# Editing a minibinder against a type 1 fimbrial protein

The starting design is a 76-residue minibinder that lays one strand along its target, a type 1 fimbrial protein from Enterobacterales, and rests two helices against the neighboring surface.

Target sequence: MMIRAFLYCQATTLLKVSLAGMAFYTSAAMADTKVEFSGTLVADPCLVETDSQEQTVELRAIPARTFMDEIQSAPETFHIQLKECDLSLGSQVSVTFSGEKDSVDPSLFEVHGSARGIALAIEDSDGRAVAPDDEQHPVSLSQDDTTLTWRVRTQSTSGGNVGEGEFSAVVIFSLRYE

Starting design: QEADGDVFWTIFVSFDDDDDDDDDDDDDDREDLRELRKEILQLFRENAGASKEDLLKLAKDMFEDYDRRRRRRRRQ

A model of the two together, with the target as the first chain:
């Protein structure tokens, strides 16, 4: 009789503690979402131009025979336009491109579509390779307007064994100012 | 916990320039790819607070579904 009543009391207490623990955990998670920046409002030095925020870059169709003699296509140039730059708030910017890594060459960006045996090669304005998730060297900001220039190429990952077709890729970029 | 500040995206596309052949099949594939691209962009806008890893996973899943549907059509 006494042992059975004691077990019920313990089971009820453990159940209440478990429910309280879940509710407390939920409340703590909600409290953690309120990071306090209200005392210090720091604006980014620049605004990303609207057309650069959701940019589409079309690459010319490249005949598969191009890759019998060359590893890469001719480049297409694209830009990230920064506006309203205030050099009192920061003087440099570093870009990071993130995307799906190619399965054959992880330094390249994976593509999807009917094309086969290719990937995207991004390079900076100096022609240096830009790998996925590698933060680029800082670029100095210009007052008011700063243009960041990049190139993209189609690159064979299969030598001359390229399958022609359509493709697309998504590449995310983020900025770090200093 | 968000690791980075604001993230932005760039979509790269290449369409097959198949003016030499009858283009009935090409028009369907090109339109399908355009619609997939719109869906990915809309998904990113609806999930703007998500991490870049989560956004890339969402896009990858949509591309894989597109590839699977295209392969099924070719077998038919």
């Amino acid at each position: 009789m006494m042992i059975r009543a004691f077990l019920y009391c313990q089971a009820t207490t453990l159940l209440k503690v478990s429910l309280a623990g879940m509710a407390f955990y939920t409340s703590a998670a909600m409290a953690d979402t309120k990071v306090e920046f209200s005392g210090t409002l720091v604006a980014d030095p620049c605004l990303v131009e609207t057309d650069s925020q959701e940019q589409t870059v079309e690459l010319r169709a490249i005949p598969a025979r191009t890759f019998m003699d060359e590893i890469q296509s001719a480049p297409e140039t694209f830009h990230i336009q920064l506006k309203e730059c205030d050099l009192s708030l920061g003087s440099q910017v570093s870009v990071t491109f993130s995307g799906e890594k190619d399965s054959v060459d992880p330094s390249l960006f994976e593509v999807h579509g009917s094309a086969r045996g290719i990937a995207l090669a991004i390079e900076d304005s100096d022609g240096r390779a830009v790998a996925p998730d590698d933060e680029q060297h800082p670029v100095s900001l210009s007052q008011d307007d700063t243009t960041l220039t990049w190139r993209v190429r189609t690159q064979s990952t299969s030598g001359g064994n390229v399958g022609e077709g359509e493709f697309s890729a998504v590449v995310i970029f983020s900025l770090r100012y200093e | 916990q968000e690791a980075d500040g604001d993230v932005f995206w760039t979509i790269f596309v290449s369409f097959d320039d198949d003016d030499d052949d009858d283009d009935d099949d090409d028009d369907d594939d090109r339109e399908d790819l355009r619609e997939l691209r719109k869906e990915i962009l809309q998904l990113f806008r609806e999930n703007a607070g998500a991490s870049k890893e989560d956004l890339l996973k969402l896009a990858k899943d949509m591309f894989e579904d597109y590839d699977r549907r295209r392969r099924r059509r070719r077998r038919q």

All structures and binding outcomes here are computational estimates, and none has been measured.

The binder strand forms backbone hydrogen bonds with target Gln53 to Leu59 on one side and Phe167 to Phe173 on the other. Binder Phe8 lies against target Val48, Gln53 and Phe173, while binder Phe12 reaches into a hydrophobic pocket. The helices cover target Val170 and Ile172. Each mutant is made from, and compared with, the best design so far, called the template.

## 1. Arg45Phe and Leu56Phe

Introducing Arg45Phe and Leu56Phe into the binder greatly decreases its predicted affinity. In the template, Arg45 on the first helix forms a salt bridge with target Glu54, and Leu56 on the second fits against target Ser98, Gly99 and Ile172. The mutant cannot be placed reliably, so its contacts are unknown. Losing the charge pair and crowding the surface with a ring are both plausible causes. Neither edit is kept.

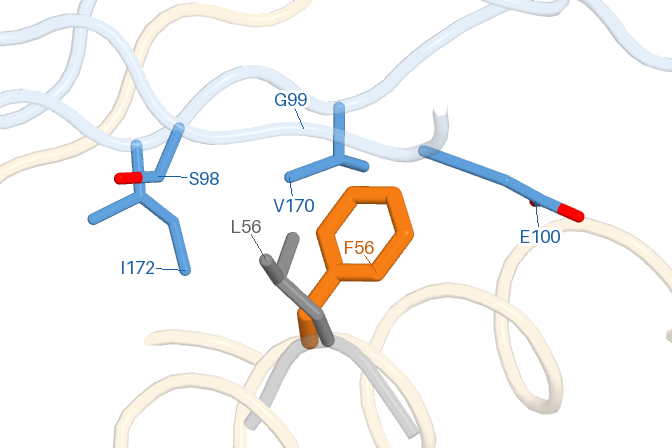
Leu56Phe near target Ser98, Gly99 and Ile172, with the old side chain gray, the new one orange and target residues blue. These views use one predicted model apiece and draw its polar contacts as dashes; the text counts only contacts that most of the models share.

## 2. Lys60Arg

The binder with Lys60Arg is predicted to be a hit comparable to the template. Lys60, on the second helix, rests against target Glu100. Arginine keeps that contact and adds a salt bridge, which may gain little because water competes for both charges. The template keeps lysine.

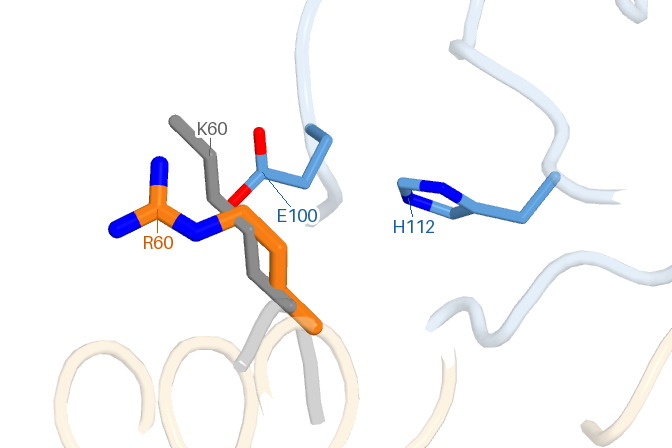
Lys60Arg beside target Glu100 and His112.

## 3. Trp9Leu

Summary for Trp9Leu: a neutral change in predicted binding. Leucine preserves this strand position's backbone hydrogen bonds to target Gln53 and Gln55, but gives up the ring's packing against Glu54 and Ile172. Elsewhere, binder Asp18 approaches the similarly charged target Glu164. The large ring appears dispensable, but the template is unchanged.

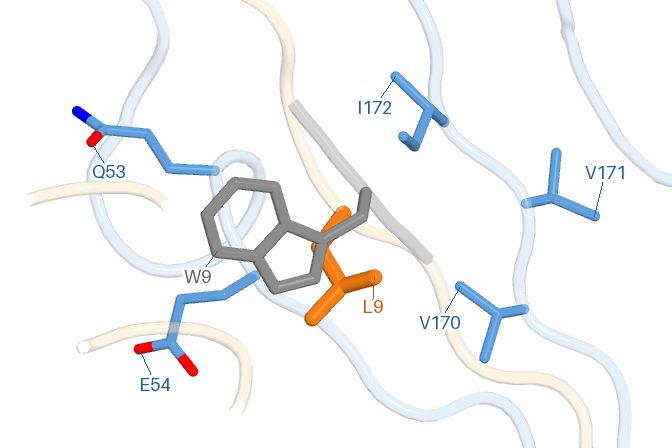
Trp9Leu with target Gln53, Glu54 and Ile172.

## 4. Phe12Val, Arg37Phe and Ile40Thr

For Phe12Val, Arg37Phe and Ile40Thr together, the computed effect is strongly unfavorable for binding. Template Phe12 fills the pocket lined by target Val57, Leu59, Phe78, Leu120, Ile122, Val152 and Val171. On the first helix, Arg37 hydrogen-bonds to target Thr56 and Ile40 covers target Val170.

No trustworthy bound arrangement emerges for the mutant. Valine probably leaves much of the pocket empty, although the helix edits could also contribute. All three are dropped.

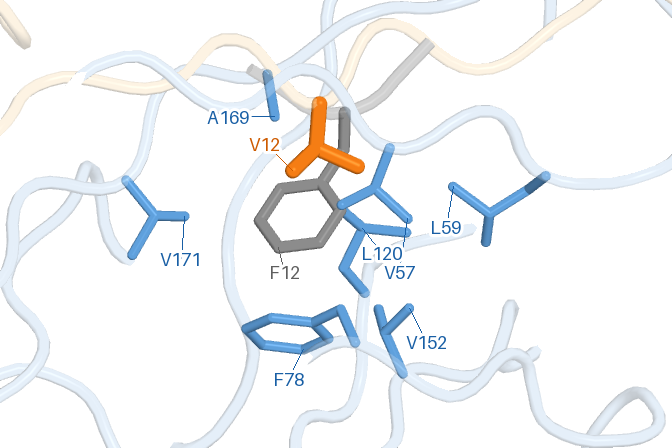
Phe12Val, with the mutant laid onto the earlier design's pose, among target Val57, Phe78, Leu120 and Val152.

## 5. Asp16Ile

Asp16Ile is evaluated for its effect on binding, and the predicted call is favorable. At the end of the binder strand, Asp16 touches target Gly165 and holds a negative charge near Glu164 and Glu166. Isoleucine instead nestles among target Ile62, Ala64, Ala115, Ile118, Val162, Glu164 and Phe167, and its backbone pairs with Gly165.

Binder Phe15 and Asp17 also gain backbone hydrogen bonds to target Ile62, and binder Ser14 bonds to the backbone of target Arg60. The edit likely relieves repulsion while filling a mostly nonpolar site, letting the strand pair farther along. This mutant becomes the template.

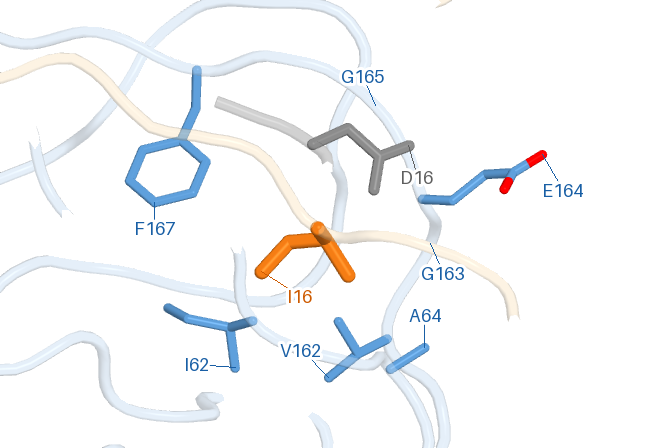
Asp16Ile, with the old binder laid onto the new pose, near target Ile62, Ala64, Val162 and Phe167.

## 6. Phe12Trp, Leu55Ile and Asp67Asn

Introducing Phe12Trp, Leu55Ile and Asp67Asn lowers the modelled affinity. Tryptophan occupies the same pocket as phenylalanine but no longer contacts target Ile122. On the second helix, position 55 still meets target Ile172, and position 67 still only grazes the loop around target Gly113.

Binder Val13, Tyr66 and Arg70 lose contacts with target Glu58, Glu166 and Ser114, respectively. An oversized ring may nudge the binder out of place, but the edits are not tested separately. The template stands.

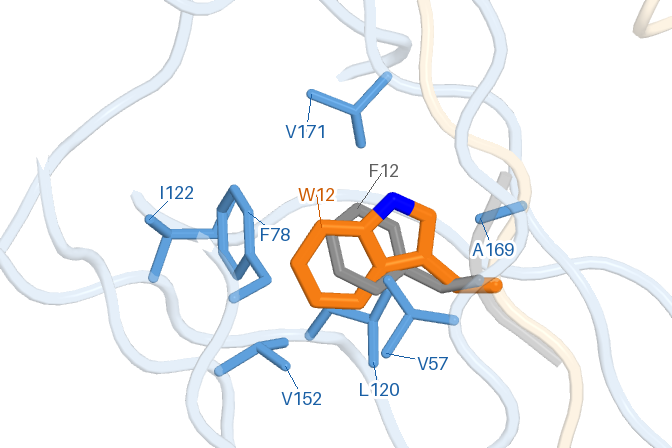
Phe12Trp among target Val57, Phe78, Leu120, Ile122 and Val152.

## 7. Tyr66Glu

The binder with Tyr66Glu is a weaker predicted hit than the template. Tyr66, on the second helix, hydrogen-bonds to target Glu166, whereas glutamate finds no lasting partner. Binder Arg70 also loses touch with target Ser114. Replacing a hydrogen-bond donor with a negative charge near another carboxylate probably accounts for the loss. Tyrosine stays.

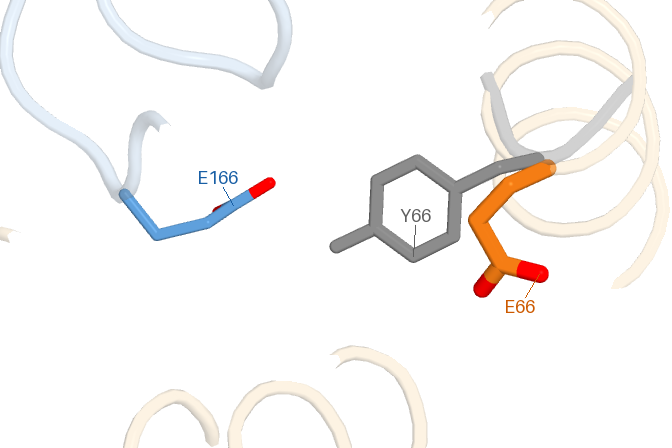
Tyr66Glu beside target Glu166.

## 8. Phe8Tyr

Summary for Phe8Tyr: essentially no change in expected binding. Both rings lie against target Val48, Gln53 and Phe173, and the backbone hydrogen bond to Phe173 persists. The added hydroxyl seems to be tolerated without finding a partner. The template retains phenylalanine.

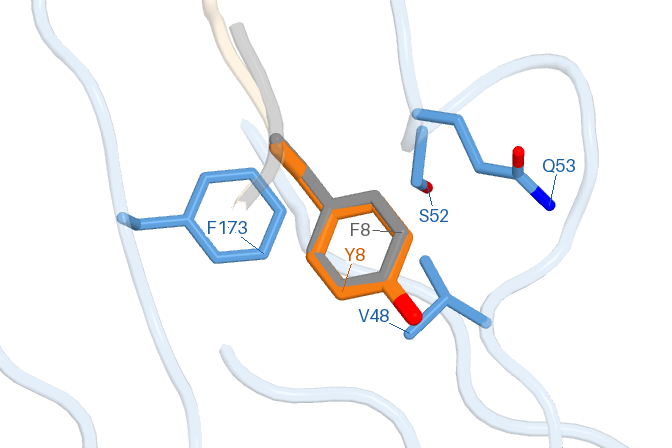
Phe8Tyr with target Val48, Gln53 and Phe173.

## 9. Trp9Pro and Asp67His

For Trp9Pro with Asp67His, the modelled effect is favorable for binding. Proline has no backbone amide hydrogen, so it cannot pair as tryptophan does with target Gln53 and Gln55. The binder shifts, and Pro9 lies against target Gln53 and Phe173, accepting a backbone hydrogen bond from the latter. Binder Thr10 now pairs with target Gln53, and binder Phe8 trades target Val48 for Ile172 and Ser174. Binder Asp6 also moves away from the like charge of target Asp44.

On the second helix, His67 settles against target His112 and Gly113, a loop that aspartate hardly reaches. The gain could come from the rearranged strand, the new helix contact or both. Both edits enter the template.

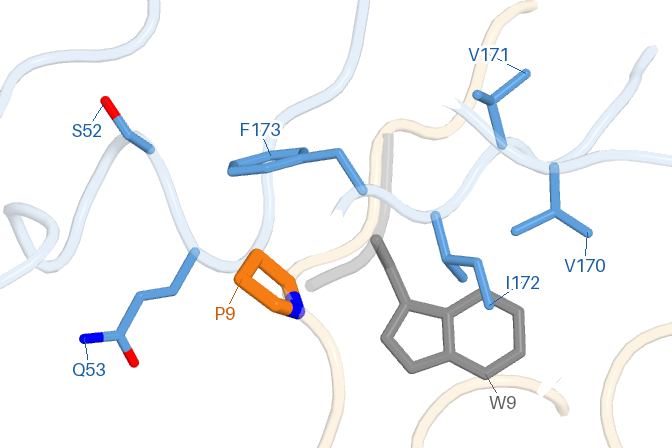
Trp9Pro near target Gln53, Ile172 and Phe173.

## 10. Lys52Leu

When Lys52Leu is evaluated, the call on predicted binding is strongly unfavorable. Lys52, on the second helix, lies along target Ile172 and hydrogen-bonds to Ser174. Leucine touches target Ile172 and Ser98 but cannot make that bond. The binder shifts, with its Phe8 returning to target Val48 and its Pro9 losing its packing against target Gln53. Lysine's long chain and polar tip seem to suit this spot better than a purely nonpolar group, and lysine is retained.

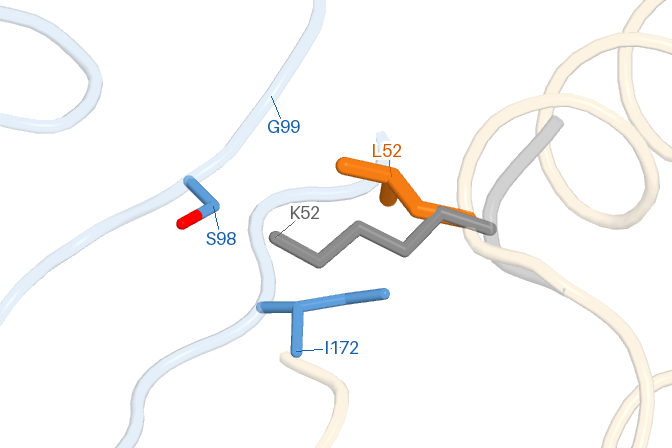
Lys52Leu, with the old binder laid onto the new pose, beside target Ser98, Gly99 and Ile172.

## 11. Arg37Lys, Leu41Phe and Phe63Glu

Introducing Arg37Lys, Leu41Phe and Phe63Glu increases predicted affinity. On the first helix, Lys37 simply rests against target Thr56, giving up arginine's hydrogen bonds to Thr56 and Glu54. Binder Phe41 extends leucine's contact with target Glu54 to include Gln55.

On the second helix, Glu63 keeps most of phenylalanine's packing and adds hydrogen bonds to target His112, Ser168 and the backbone of Ala169. A carboxylate may satisfy polar groups that the ring merely covers, though no single edit can take the credit. The pose shifts around binder Phe8 much as in the previous mutant, so that movement alone explains neither outcome. All three edits are carried forward.

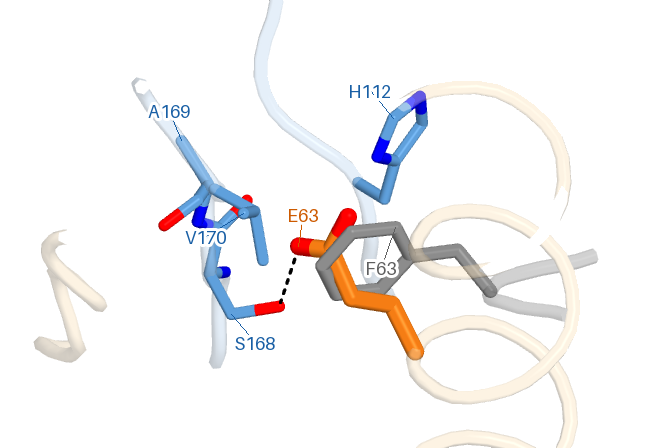
Phe63Glu with target His112, Ser168, Ala169 and Val170.

## 12. Phe12Met and Ala59Lys

The binder with Phe12Met and Ala59Lys is predicted to be a far weaker hit than the template. It adopts a different pose, in which Met12 makes backbone hydrogen bonds to target Ala169 and Val171 but none of phenylalanine's pocket packing. Binder Ala59 sits against target Val170, while lysine holds no consistent contact. Losing the aromatic anchor, or forcing a long charged chain into a close nonpolar contact, could each dislodge the binder. Both edits are discarded.

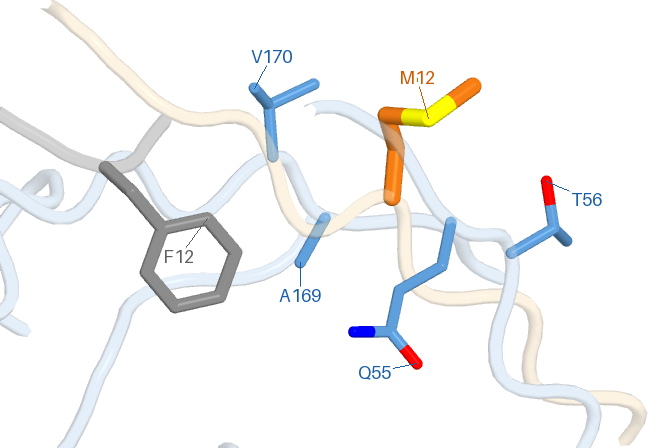
Phe12Met, with the old binder laid onto the new pose, near target Gln55, Thr56, Ala169 and Val170.

## 13. Lys60Arg

Summary for Lys60Arg on the current template: a neutral change in computed binding. Here lysine already forms a salt bridge with target Glu100 and touches His112. Arginine does both, while binder Glu63 loses its contacts with target His112. Either positive side chain appears adequate, and lysine remains.

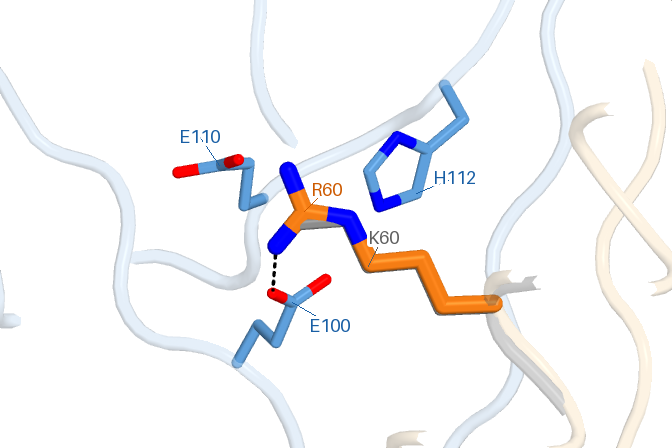
Lys60Arg with target Glu100, Glu110 and His112.

## 14. Val7Phe

For Val7Phe, the predicted effect on binding is neutral. In the loop before the binder strand, valine touches target Ile172, and phenylalanine reaches Ser174 as well. Binder Lys52 exchanges its hydrogen bond to target Ser174 for a salt bridge with Asp133, and binder Glu63 loses its bond to target His112. The gains and losses may cancel. Valine stays.

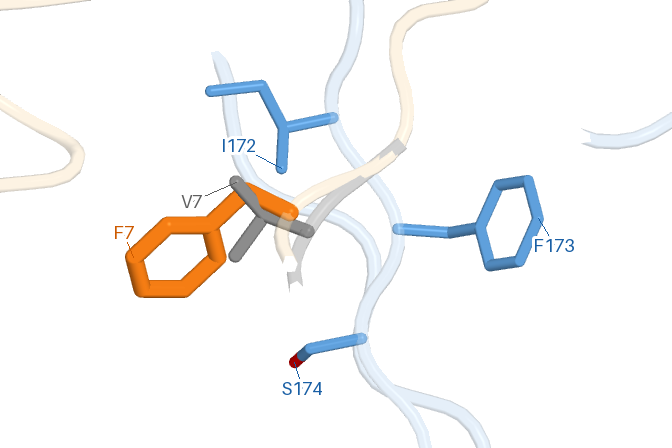
Val7Phe beside target Ile172, Phe173 and Ser174.

## 15. Pro9Thr

Pro9Thr is evaluated for its effect on binding, and the computed call is strongly unfavorable. In this template, Pro9 only brushes the two flanking target strands. Threonine restores backbone hydrogen bonds to target Gln53 and Gln55, and binder Phe12, Leu55 and Leu56 gain packing, while binder Glu63 loses its hydrogen bond to target His112. That bond also disappears in neutral mutants, so the contacts do not explain the large drop. Proline is kept.

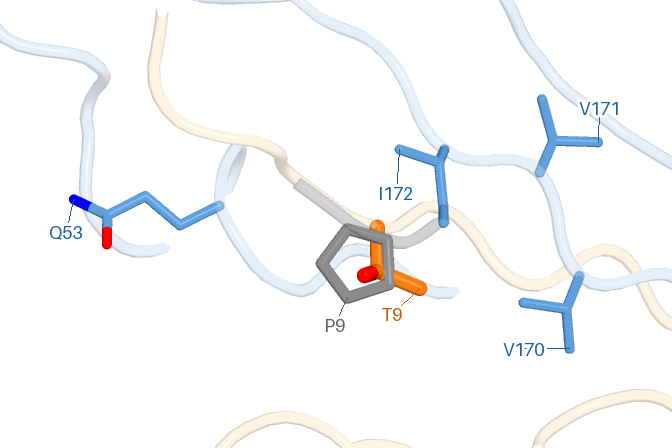
Pro9Thr near target Gln53, Val170, Val171 and Ile172.

## The best design and what the target favors

The best design is mutant 11, which carries Trp9Pro, Asp16Ile, Arg37Lys, Leu41Phe, Phe63Glu and Asp67His. Its predicted binding is far better than that of the starting design, and its interface is modelled with confidence.

Final design: QEADGDVFPTIFVSFIDDDDDDDDDDDDDREDLRELKKEIFQLFRENAGASKEDLLKLAKDMEEDYHRRRRRRRRQ

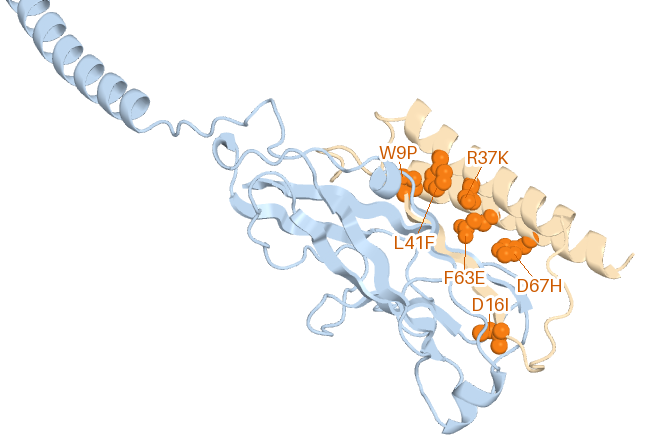
The whole final complex, with the target pale blue, the binder pale orange and side chains that differ from the start as orange spheres.

The predictions favor a binder strand that pairs with the target along both edges and anchors itself with nonpolar side chains. That means an aromatic ring at position 8, phenylalanine at 12 and isoleucine at 16, the last being the only gain traced to a single edit. Every replacement of Phe12 fares worse, though always alongside other edits. Proline is preferred to threonine at 9 despite its sparse contacts.

On the binder helices, the predictions favor nonpolar residues at 40, 56 and 59 over target Val170 and Ile172, bordered by polar contacts from Lys52, Tyr66 and either lysine or arginine at 60. Glu63 and His67 appear to suit the patch around target His112 and Ser168. Support for those two, for Lys37 and Phe41, and for the nonpolar cover comes only from combined edits.

The predictions argue against acidic side chains at binder positions 16 and 66, near target Glu164 and Glu166, and against trading Lys52 for leucine. Extra contacts are no guarantee of improvement, so an edit is best judged by what happens to the whole interface.